Biochemist: The site on this KTSC domain-containing protein from Alicyclobacillus combines a strand's backbone, hydrophobic side chains on strands and helix, and scattered charges. How does a nanobody satisfy all three? Here are the sequences, numbered sequentially rather than by an antibody scheme.

Target: MEGKETVLFSDYGIEIIRKRDAIYIRYDAGEIVPRFVESRITEEEFYKAIKSPQDAYEVILSIQERESNP

Starting nanobody: QVQLVESGGGSVQAGGSLRLSCVASGDTSSIELAGWFRQAPGKEREGVAALFIGVDITYYADSVKGRFTVSLDNAKNTVYLQMNSLKPEDTALYYCAAQRNSVLSDFIRGRPDYWGQGTQVTVSA

Modelled complex:
Amino acid sequence: MEGKETVLFSDYGIEIIRKRDAIYIRYDAGEIVPRFVESRITEEEFYKAIKSPQDAYEVILSIQERESNP
Amino acid sequence: QVQLVESGGGSVQAGGSLRLSCVASGDTSSIELAGWFRQAPGKEREGVAALFIGVDITYYADSVKGRFTVSLDNAKNTVYLQMNSLKPEDTALYYCAAQRNSVLSDFIRGRPDYWGQGTQVTVSA
């Protein structure tokens, strides 16, 4: 189904969704004011992020590193 | 409403295998997530495995990953749990569960919409 968005996980202030054939994480990347971003993740990152708030944080850090240092 | 009926429980020796079945009936088209919980004596009920209906993603608790496989037969409205390399600590009452939304965190926190009555699995050393 084209354009369908399925929420897979919603806890710890993150939301993970499936869009078409890819998985995305939505999180607040802001320091002082909220700045919500949506980044593509792998299945391995999905399974790590849902384990705990600390694991989710580690996944977010790795995403920010790869998106900041092209 | 949805009714869930488990079967396939029993006693096996450590290292053995069992396959649990969960047949769903009623308004099954409303289900977006289905899977299995277990509760050992004196312990809290825990999510074991879940399968998203309509997307090719499964979830497993760390304690069973690599040993258990959840699957779906849509034609039979049946969710299976294949349990291999069983250990005594897998001894528990196993529940089939299903929910109308796809949110895995709701499932994991023990809040699915529908529950079966449970089927006992006993693994002897």
């Amino acid at each position: 189904m084209e354009g369908k968005e399925t929420v897979l996980f919603s806890d710890y202030g993150i939301e993970i969704i499936r869009k078409r054939d890819a998985i995305y994480i939505r999180y607040d990347a802001g320091e002082i004011v909220p700045r919500f971003v949506e980044s593509r993740i792998t299945e391995e990152e999905f399974y790590k992020a849902i384990k705990s708030p600390q694991d989710a944080y580690e996944v977010i850090l790795s995403i920010q590193e790869r998106e900041s240092n092209p | 409403q949805v009714q869930l009926v488990e079967s396939g429980g029993g006693s096996v020796q450590a290292g053995g295998s069992l396959r649990l079945s969960c047949v769903a009936s009623g308004d099954t088209s409303s289900i977006e997530l289905a899977g299995w919980f277990r509760q050992a004596p004196g312990k809290e009920r825990e999510g074991v495995a879940a399968l998203f209906i309509g997307v090719d993603i499964t979830y497993y608790a760390d304690s069973v990953k690599g040993r258990f496989t959840v699957s779906l037969d849509n034609a039979k409205n049946t969710v299976y749990l294949q349990m291999n390399s069983l250990k005594p600590e897998d001894t528990a009452l196993y529940y089939c569960a299903a929910q109308r939304n796809s949110v895995l965190s709701d499932f994991i926190r023990g809040r699915p919409d529908y529950w079966g009555q449970g089927t006992q699995v006993t693994v002897s050393a």

Structural biologist: Every complex here is a model, and every binding outcome is a prediction drawn from it. Initially, the nanobody's CDR2 lies against target L8, R18, I23, F46, Y47 and I50, while CDR3 follows the target strand from V7 to D11. Each design is compared with the best so far, the template.

Biochemist: What does Y59N do in CDR2, where the tyrosine rests against target I50?

Structural biologist: It ranks worse. The model cannot place the binder with confidence, so new contacts are unknown. A small, polar asparagine probably covers I50 poorly.

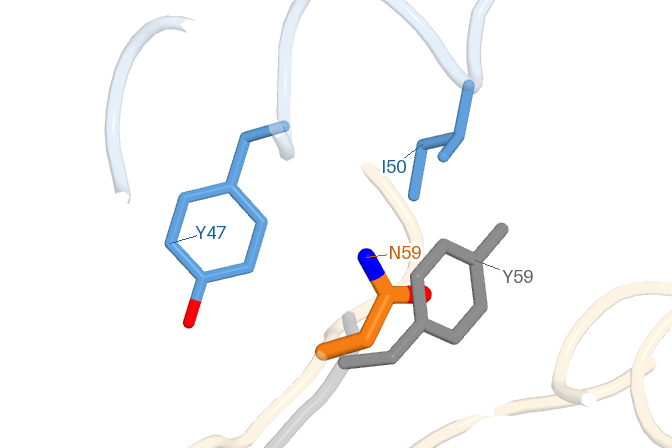
Y59N near target Y47 and I50, with the old side chain gray, the new one orange and target residues blue. Only one of the repeated predictions is pictured each time, with dashes for its possible hydrogen bonds; a bond that most other predictions lack is treated as absent in the text.

Biochemist: Next door, T58 makes a backbone hydrogen bond to target Y47. What about T58I?

Structural biologist: It is predicted to be tolerated, with no real gain. The bond persists, presumably because it needs no particular side chain. The template keeps threonine.

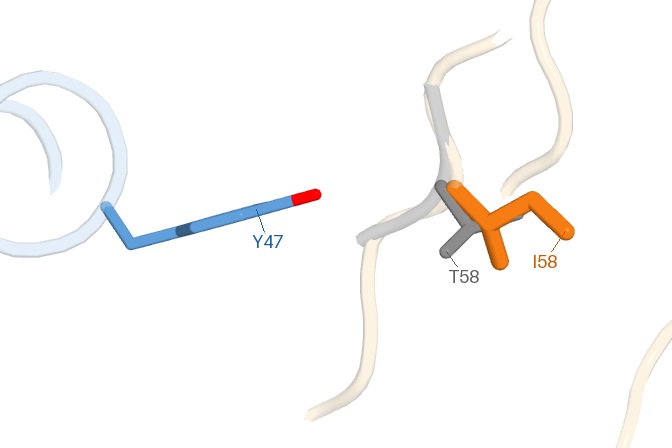
T58I beside target Y47.

Biochemist: I57, also in CDR2, touches target I23 and F46. How does I57M fare?

Structural biologist: Predicted affinity is much higher, and this becomes the template. Methionine keeps both contacts and adds target L8 and R18. Its longer, flexible, unbranched chain seems to reach nonpolar surface that isoleucine cannot.

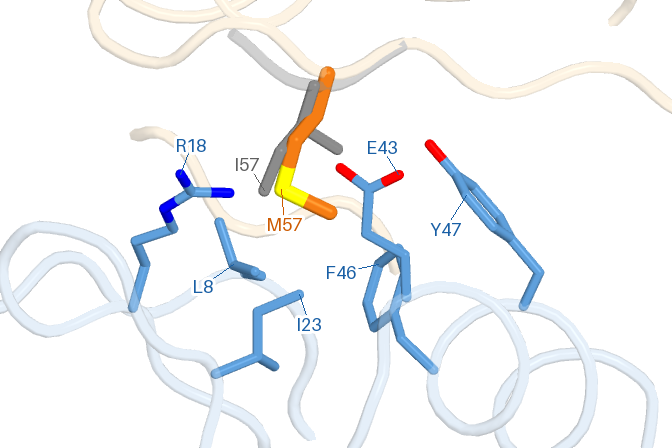
I57M among target L8, R18, I23 and F46.

Biochemist: In CDR3, L104 forms a backbone-to-backbone hydrogen bond with target L8. What happens with L104M?

Structural biologist: The predicted effect is strongly negative, so leucine stays. The bond survives, and binder F52 gains target F46, but M57 loses target R18. Methionine may shift the neighboring packing, though these contacts hardly explain so large a drop.

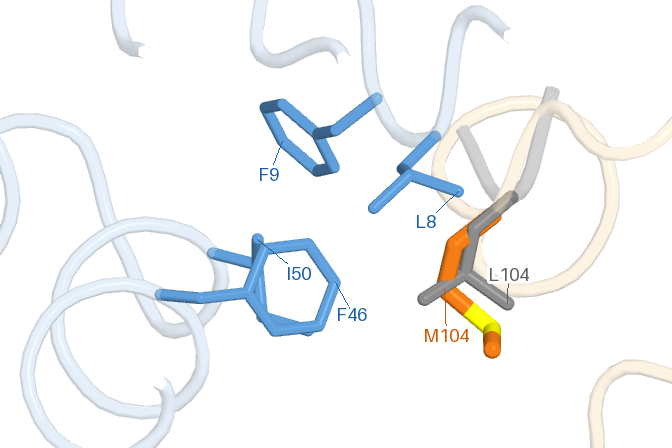
L104M with target L8, F9, F46 and I50.

Biochemist: And Y59M, replacing the ring that lies on target I50?

Structural biologist: That ranks far worse. Methionine touches both target Y47 and I50, so touching more residues is not enough. I infer that the broad, rigid ring supplies something a flexible chain lacks.

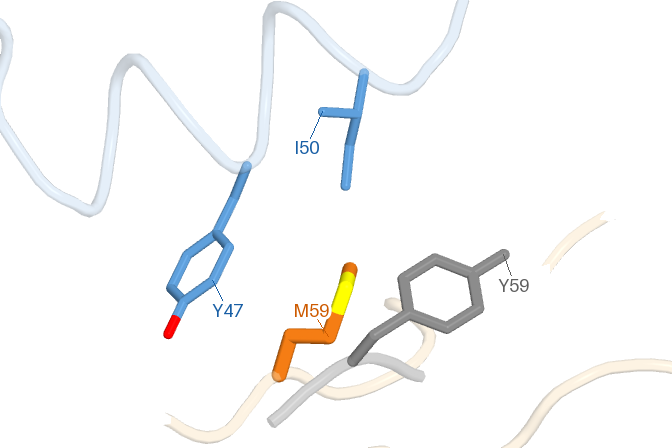
Y59M beside target Y47 and I50.

Biochemist: What about L104I, again at the residue whose backbone pairs with target L8?

Structural biologist: It is predicted to be advantageous and joins the template. Isoleucine keeps the bond and adds contact with target F9. Its beta-branched shape also favors an extended backbone, which may suit pairing with a strand.

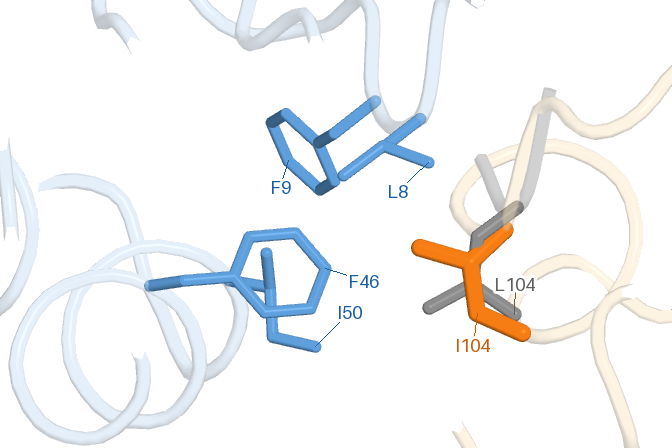
L104I with target L8, F9, F46 and I50.

Biochemist: Now S102A with I104L, both in CDR3. S102 hydrogen-bonds to the target V7 backbone, while I104 pairs with L8 and touches F9.

Structural biologist: Predicted affinity is lower, and neither edit is kept. Alanine only grazes target T6, V7 and L8. Leucine retains the backbone bond but trades F9 for F46. Undoing the earlier gain at 104 could account for the drop, so alanine's role is unclear.

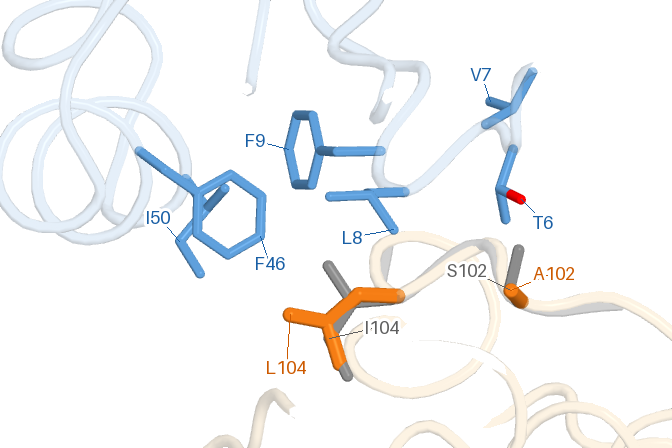
S102A and I104L near target T6, V7, L8, F9 and F46.

Biochemist: What of M57E with I108A? M57 contacts target L8, R18, I23 and F46, while I108 in CDR3 just brushes I50.

Structural biologist: The pair is predicted to be severely damaging, and no reliable binding geometry emerges. Placing a carboxylate among hydrophobic residues is a plausible cause, but I cannot separate that from shrinking I108.

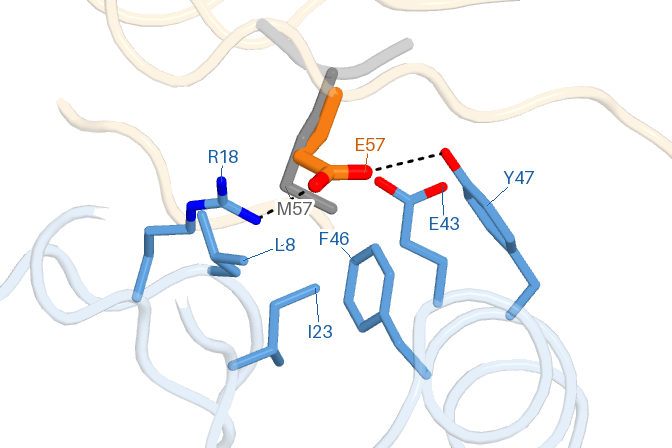
M57E near target L8, R18, I23 and F46.

Biochemist: R109 in CDR3 forms a salt bridge with target D11 and a hydrogen bond to the S10 backbone. How does R109Y compare?

Structural biologist: It ranks worse, so arginine remains. Tyrosine instead hydrogen-bonds to the backbone of target I50 and K51, which apparently does not repay the loss of the charge pair and the S10 bond.

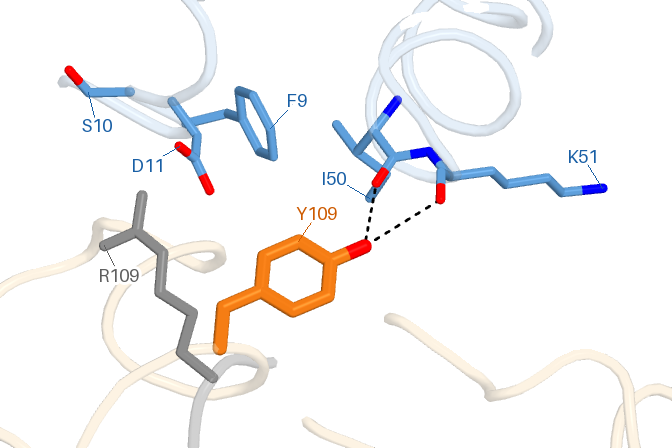
R109Y with target S10, D11, I50 and K51.

Biochemist: And S102F, at the serine bonded to the target V7 backbone?

Structural biologist: The predicted effect is negative. Phenylalanine leans on target T6 and cannot form that hydrogen bond. The ring may be too bulky for this spot beside the strand.

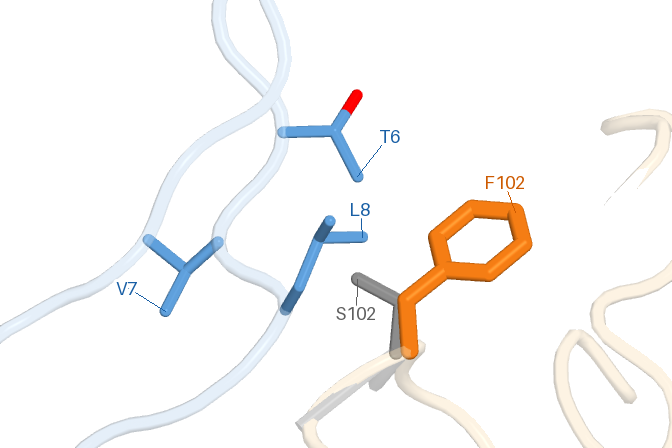
S102F beside target T6, V7 and L8.

Biochemist: Y59G removes the side chain touching target I50 altogether. What follows?

Structural biologist: Predicted affinity is much lower. Glycine scarcely reaches target Y47 and leaves I50, although binder F52 picks up F46. Lost packing and a looser backbone could both contribute. Tyrosine outranks all three replacements.

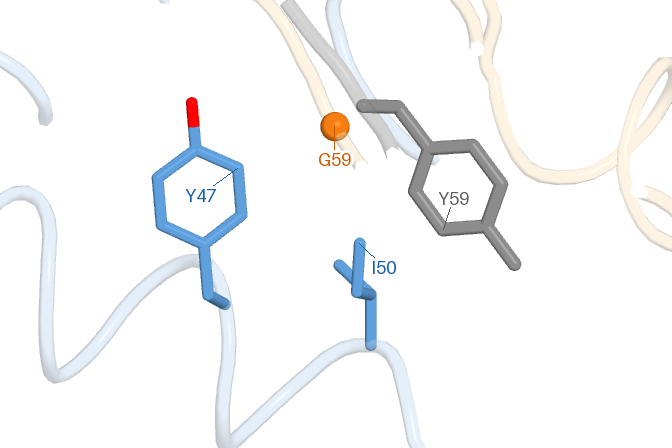
Y59G near target Y47 and I50.

Biochemist: Consider V55L with S102A. V55 in CDR2 rests on target R18, and S102 has its bond to V7.

Structural biologist: This ranks better, and both edits enter the template. Leucine still lies against R18 and adds a backbone hydrogen bond to it, while binder F52 gains target F46. Alanine makes only glancing contact with T6, V7 and L8. Leucine may fit better along the arginine's nonpolar stem, but this design alone cannot assign the credit.

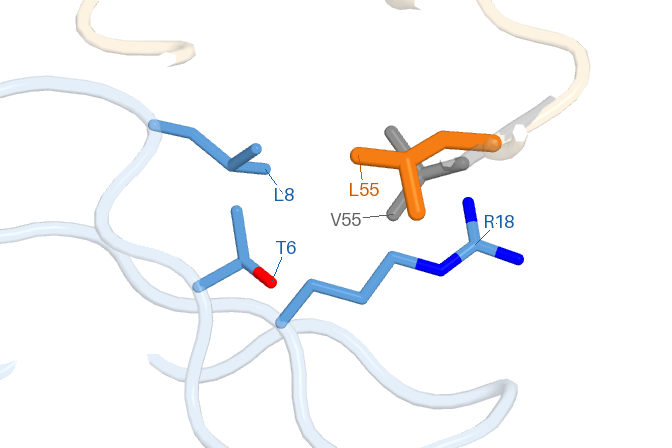
V55L near target T6, L8 and R18.

Biochemist: V103 in CDR3 sits against target V7 and F9. What does V103I change?

Structural biologist: Predicted affinity is essentially unchanged, so valine stays. Isoleucine touches the same two residues, and its extra carbon seems to find nothing more to fill.

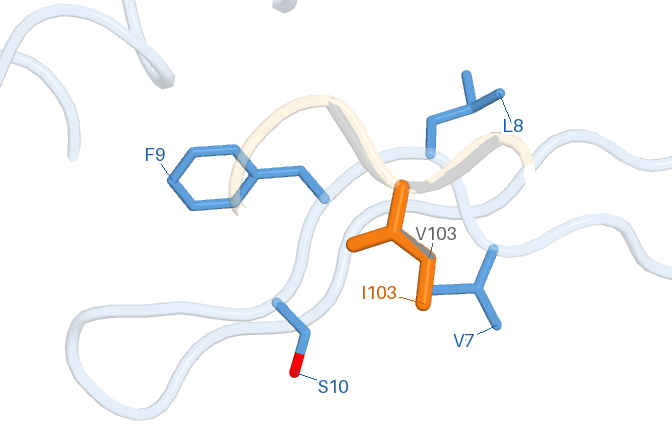
V103I beside target V7 and F9.

Biochemist: How about M57K with R109K? In this template M57 touches target L8, R18 and F46, and R109 pairs with D11.

Structural biologist: Together they are predicted to be damaging. K109 lies against D11 and preserves the salt bridge. K57 forms one with target E43, but sits near the likewise positive R18, and binder L55 loses its bond to that arginine. I suspect repulsion and lost hydrophobic packing at 57, though neither edit is isolated.

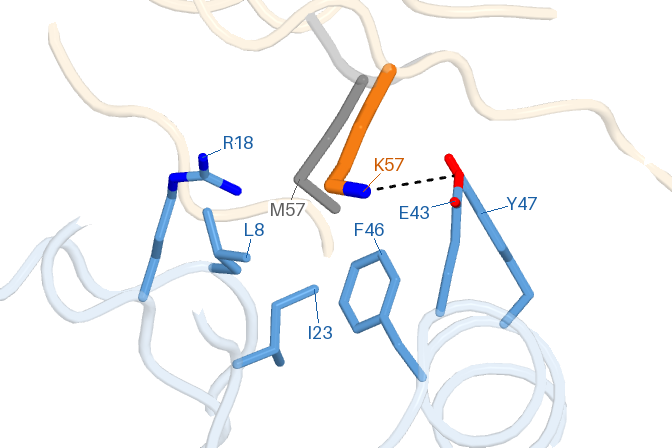
M57K among target L8, R18, E43 and F46.

Biochemist: Next is S105R with I108V. S105 in CDR3 touches target F9 and hydrogen-bonds to the S10 backbone, while I108 lightly touches I50.

Structural biologist: The design ranks far worse. Arginine contacts F9 and D11 and makes a salt bridge with D11, but the S10 bond is gone. Valine has no consistent target contact. The new charge pair may be a poor exchange for serine's close fit, although either edit could be responsible.

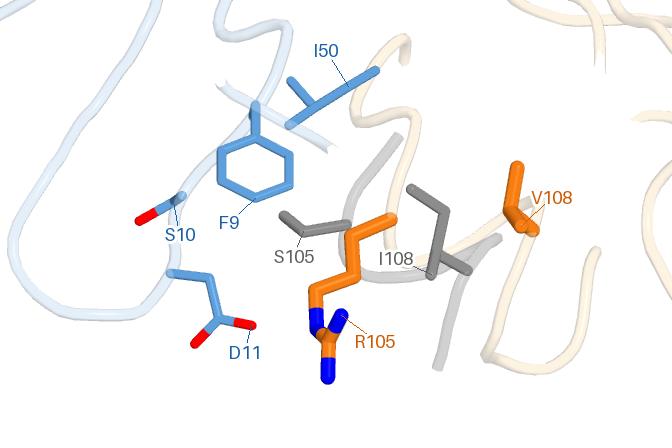
S105R and I108V near target F9, S10, D11 and I50.

Biochemist: What about M57W with T58L, changing the methionine on target L8, R18 and F46 and the threonine bonded to Y47?

Structural biologist: The predicted effect is heavily negative. L58 keeps the backbone bond. Tryptophan touches L8, R18 and I23 but not F46, and binder L55 loses its bond to R18. Since isoleucine is tolerated at 58, crowding by the rigid indole is the likelier cause, though unproven.

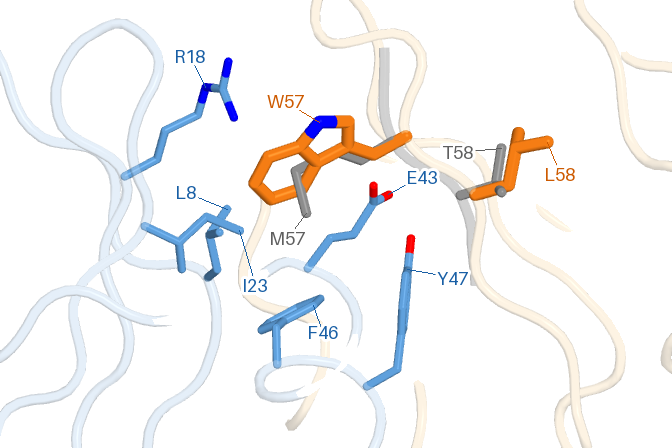
M57W and T58L among target L8, R18, I23, F46 and Y47.

Biochemist: And A102S with V103I? The alanine skims target T6, V7 and L8, and the valine touches V7 and F9.

Structural biologist: They rank about level with the template, which stays. Contacts are unchanged, and serine does not recover its bond to V7. As V103I alone is neutral, serine and alanine look interchangeable here, which points to V55L as the source of the earlier paired gain.

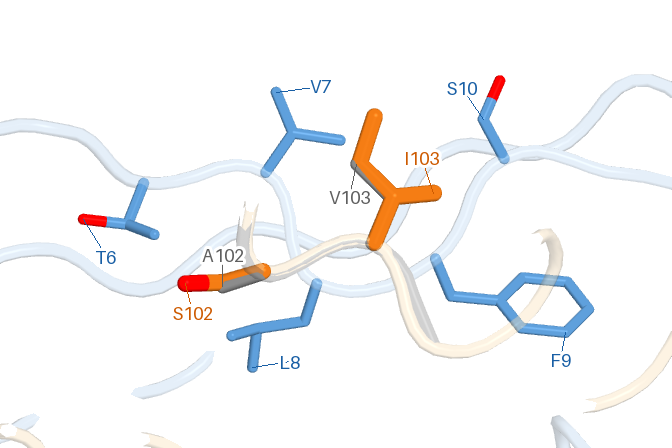
A102S and V103I along target T6, V7, L8 and F9.

Biochemist: What happens with A102I and S105R, replacing that lightly touching alanine and the serine on target F9 and S10?

Structural biologist: Predicted affinity falls sharply. Isoleucine meets target T6, and arginine touches F9 and D11 with neither a salt bridge nor the S10 bond. Elsewhere, binder Y59, V103 and I108 gain contact with target Y47, L8 and I50, respectively, to no avail. Both designs containing S105R fare badly, but bulk at 102 may also contribute.

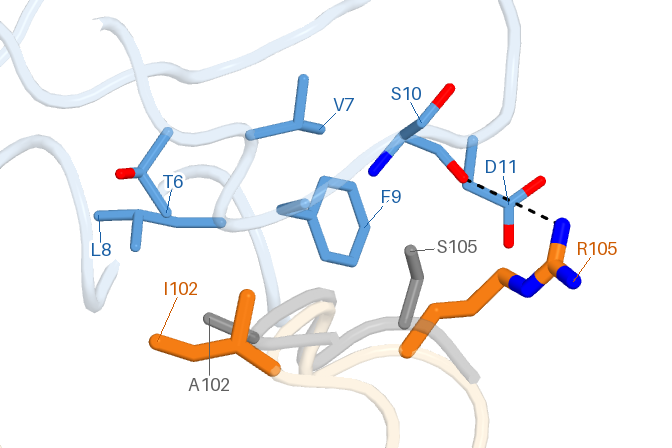
A102I and S105R along target T6, F9, S10 and D11.

Biochemist: Which design is best overall?

Structural biologist: The one carrying V55L, I57M, S102A and L104I. It ranks far better than the start, and its interface is modeled with confidence.

Final nanobody: QVQLVESGGGSVQAGGSLRLSCVASGDTSSIELAGWFRQAPGKEREGVAALFIGLDMTYYADSVKGRFTVSLDNAKNTVYLQMNSLKPEDTALYYCAAQRNAVISDFIRGRPDYWGQGTQVTVSA

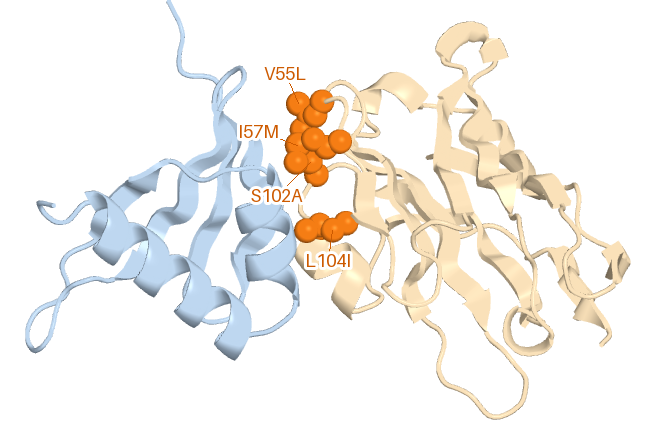
The final complex, with the target pale blue, the binder pale orange and side chains that differ from the start as orange spheres.

Biochemist: So what does this target want from a binder?

Structural biologist: In CDR2, the predictions favor flexible, nonpolar methionine at 57 against target L8, R18 and F46, leucine at 55 on R18, and tyrosine at 59 on I50. F52 covers target L8 and F46, and 58 bonds to Y47 through its backbone, accepting threonine or isoleucine.

In CDR3, they favor isoleucine at 104, paired with the target L8 backbone and touching F9 and I50. Around it, they prefer a small residue at 102, valine or isoleucine at 103 on V7 and F9, and serine at 105 bonded to S10. Charges flank this core, with binder R109 meeting target D11 and framework D62 meeting K51.

They argue against replacing Y59, methionine at 104, bulk at 102 and giving up the positive charge at 109. Charge or tryptophan at 57 and arginine at 105 also look unfavorable, though that evidence comes only from paired edits.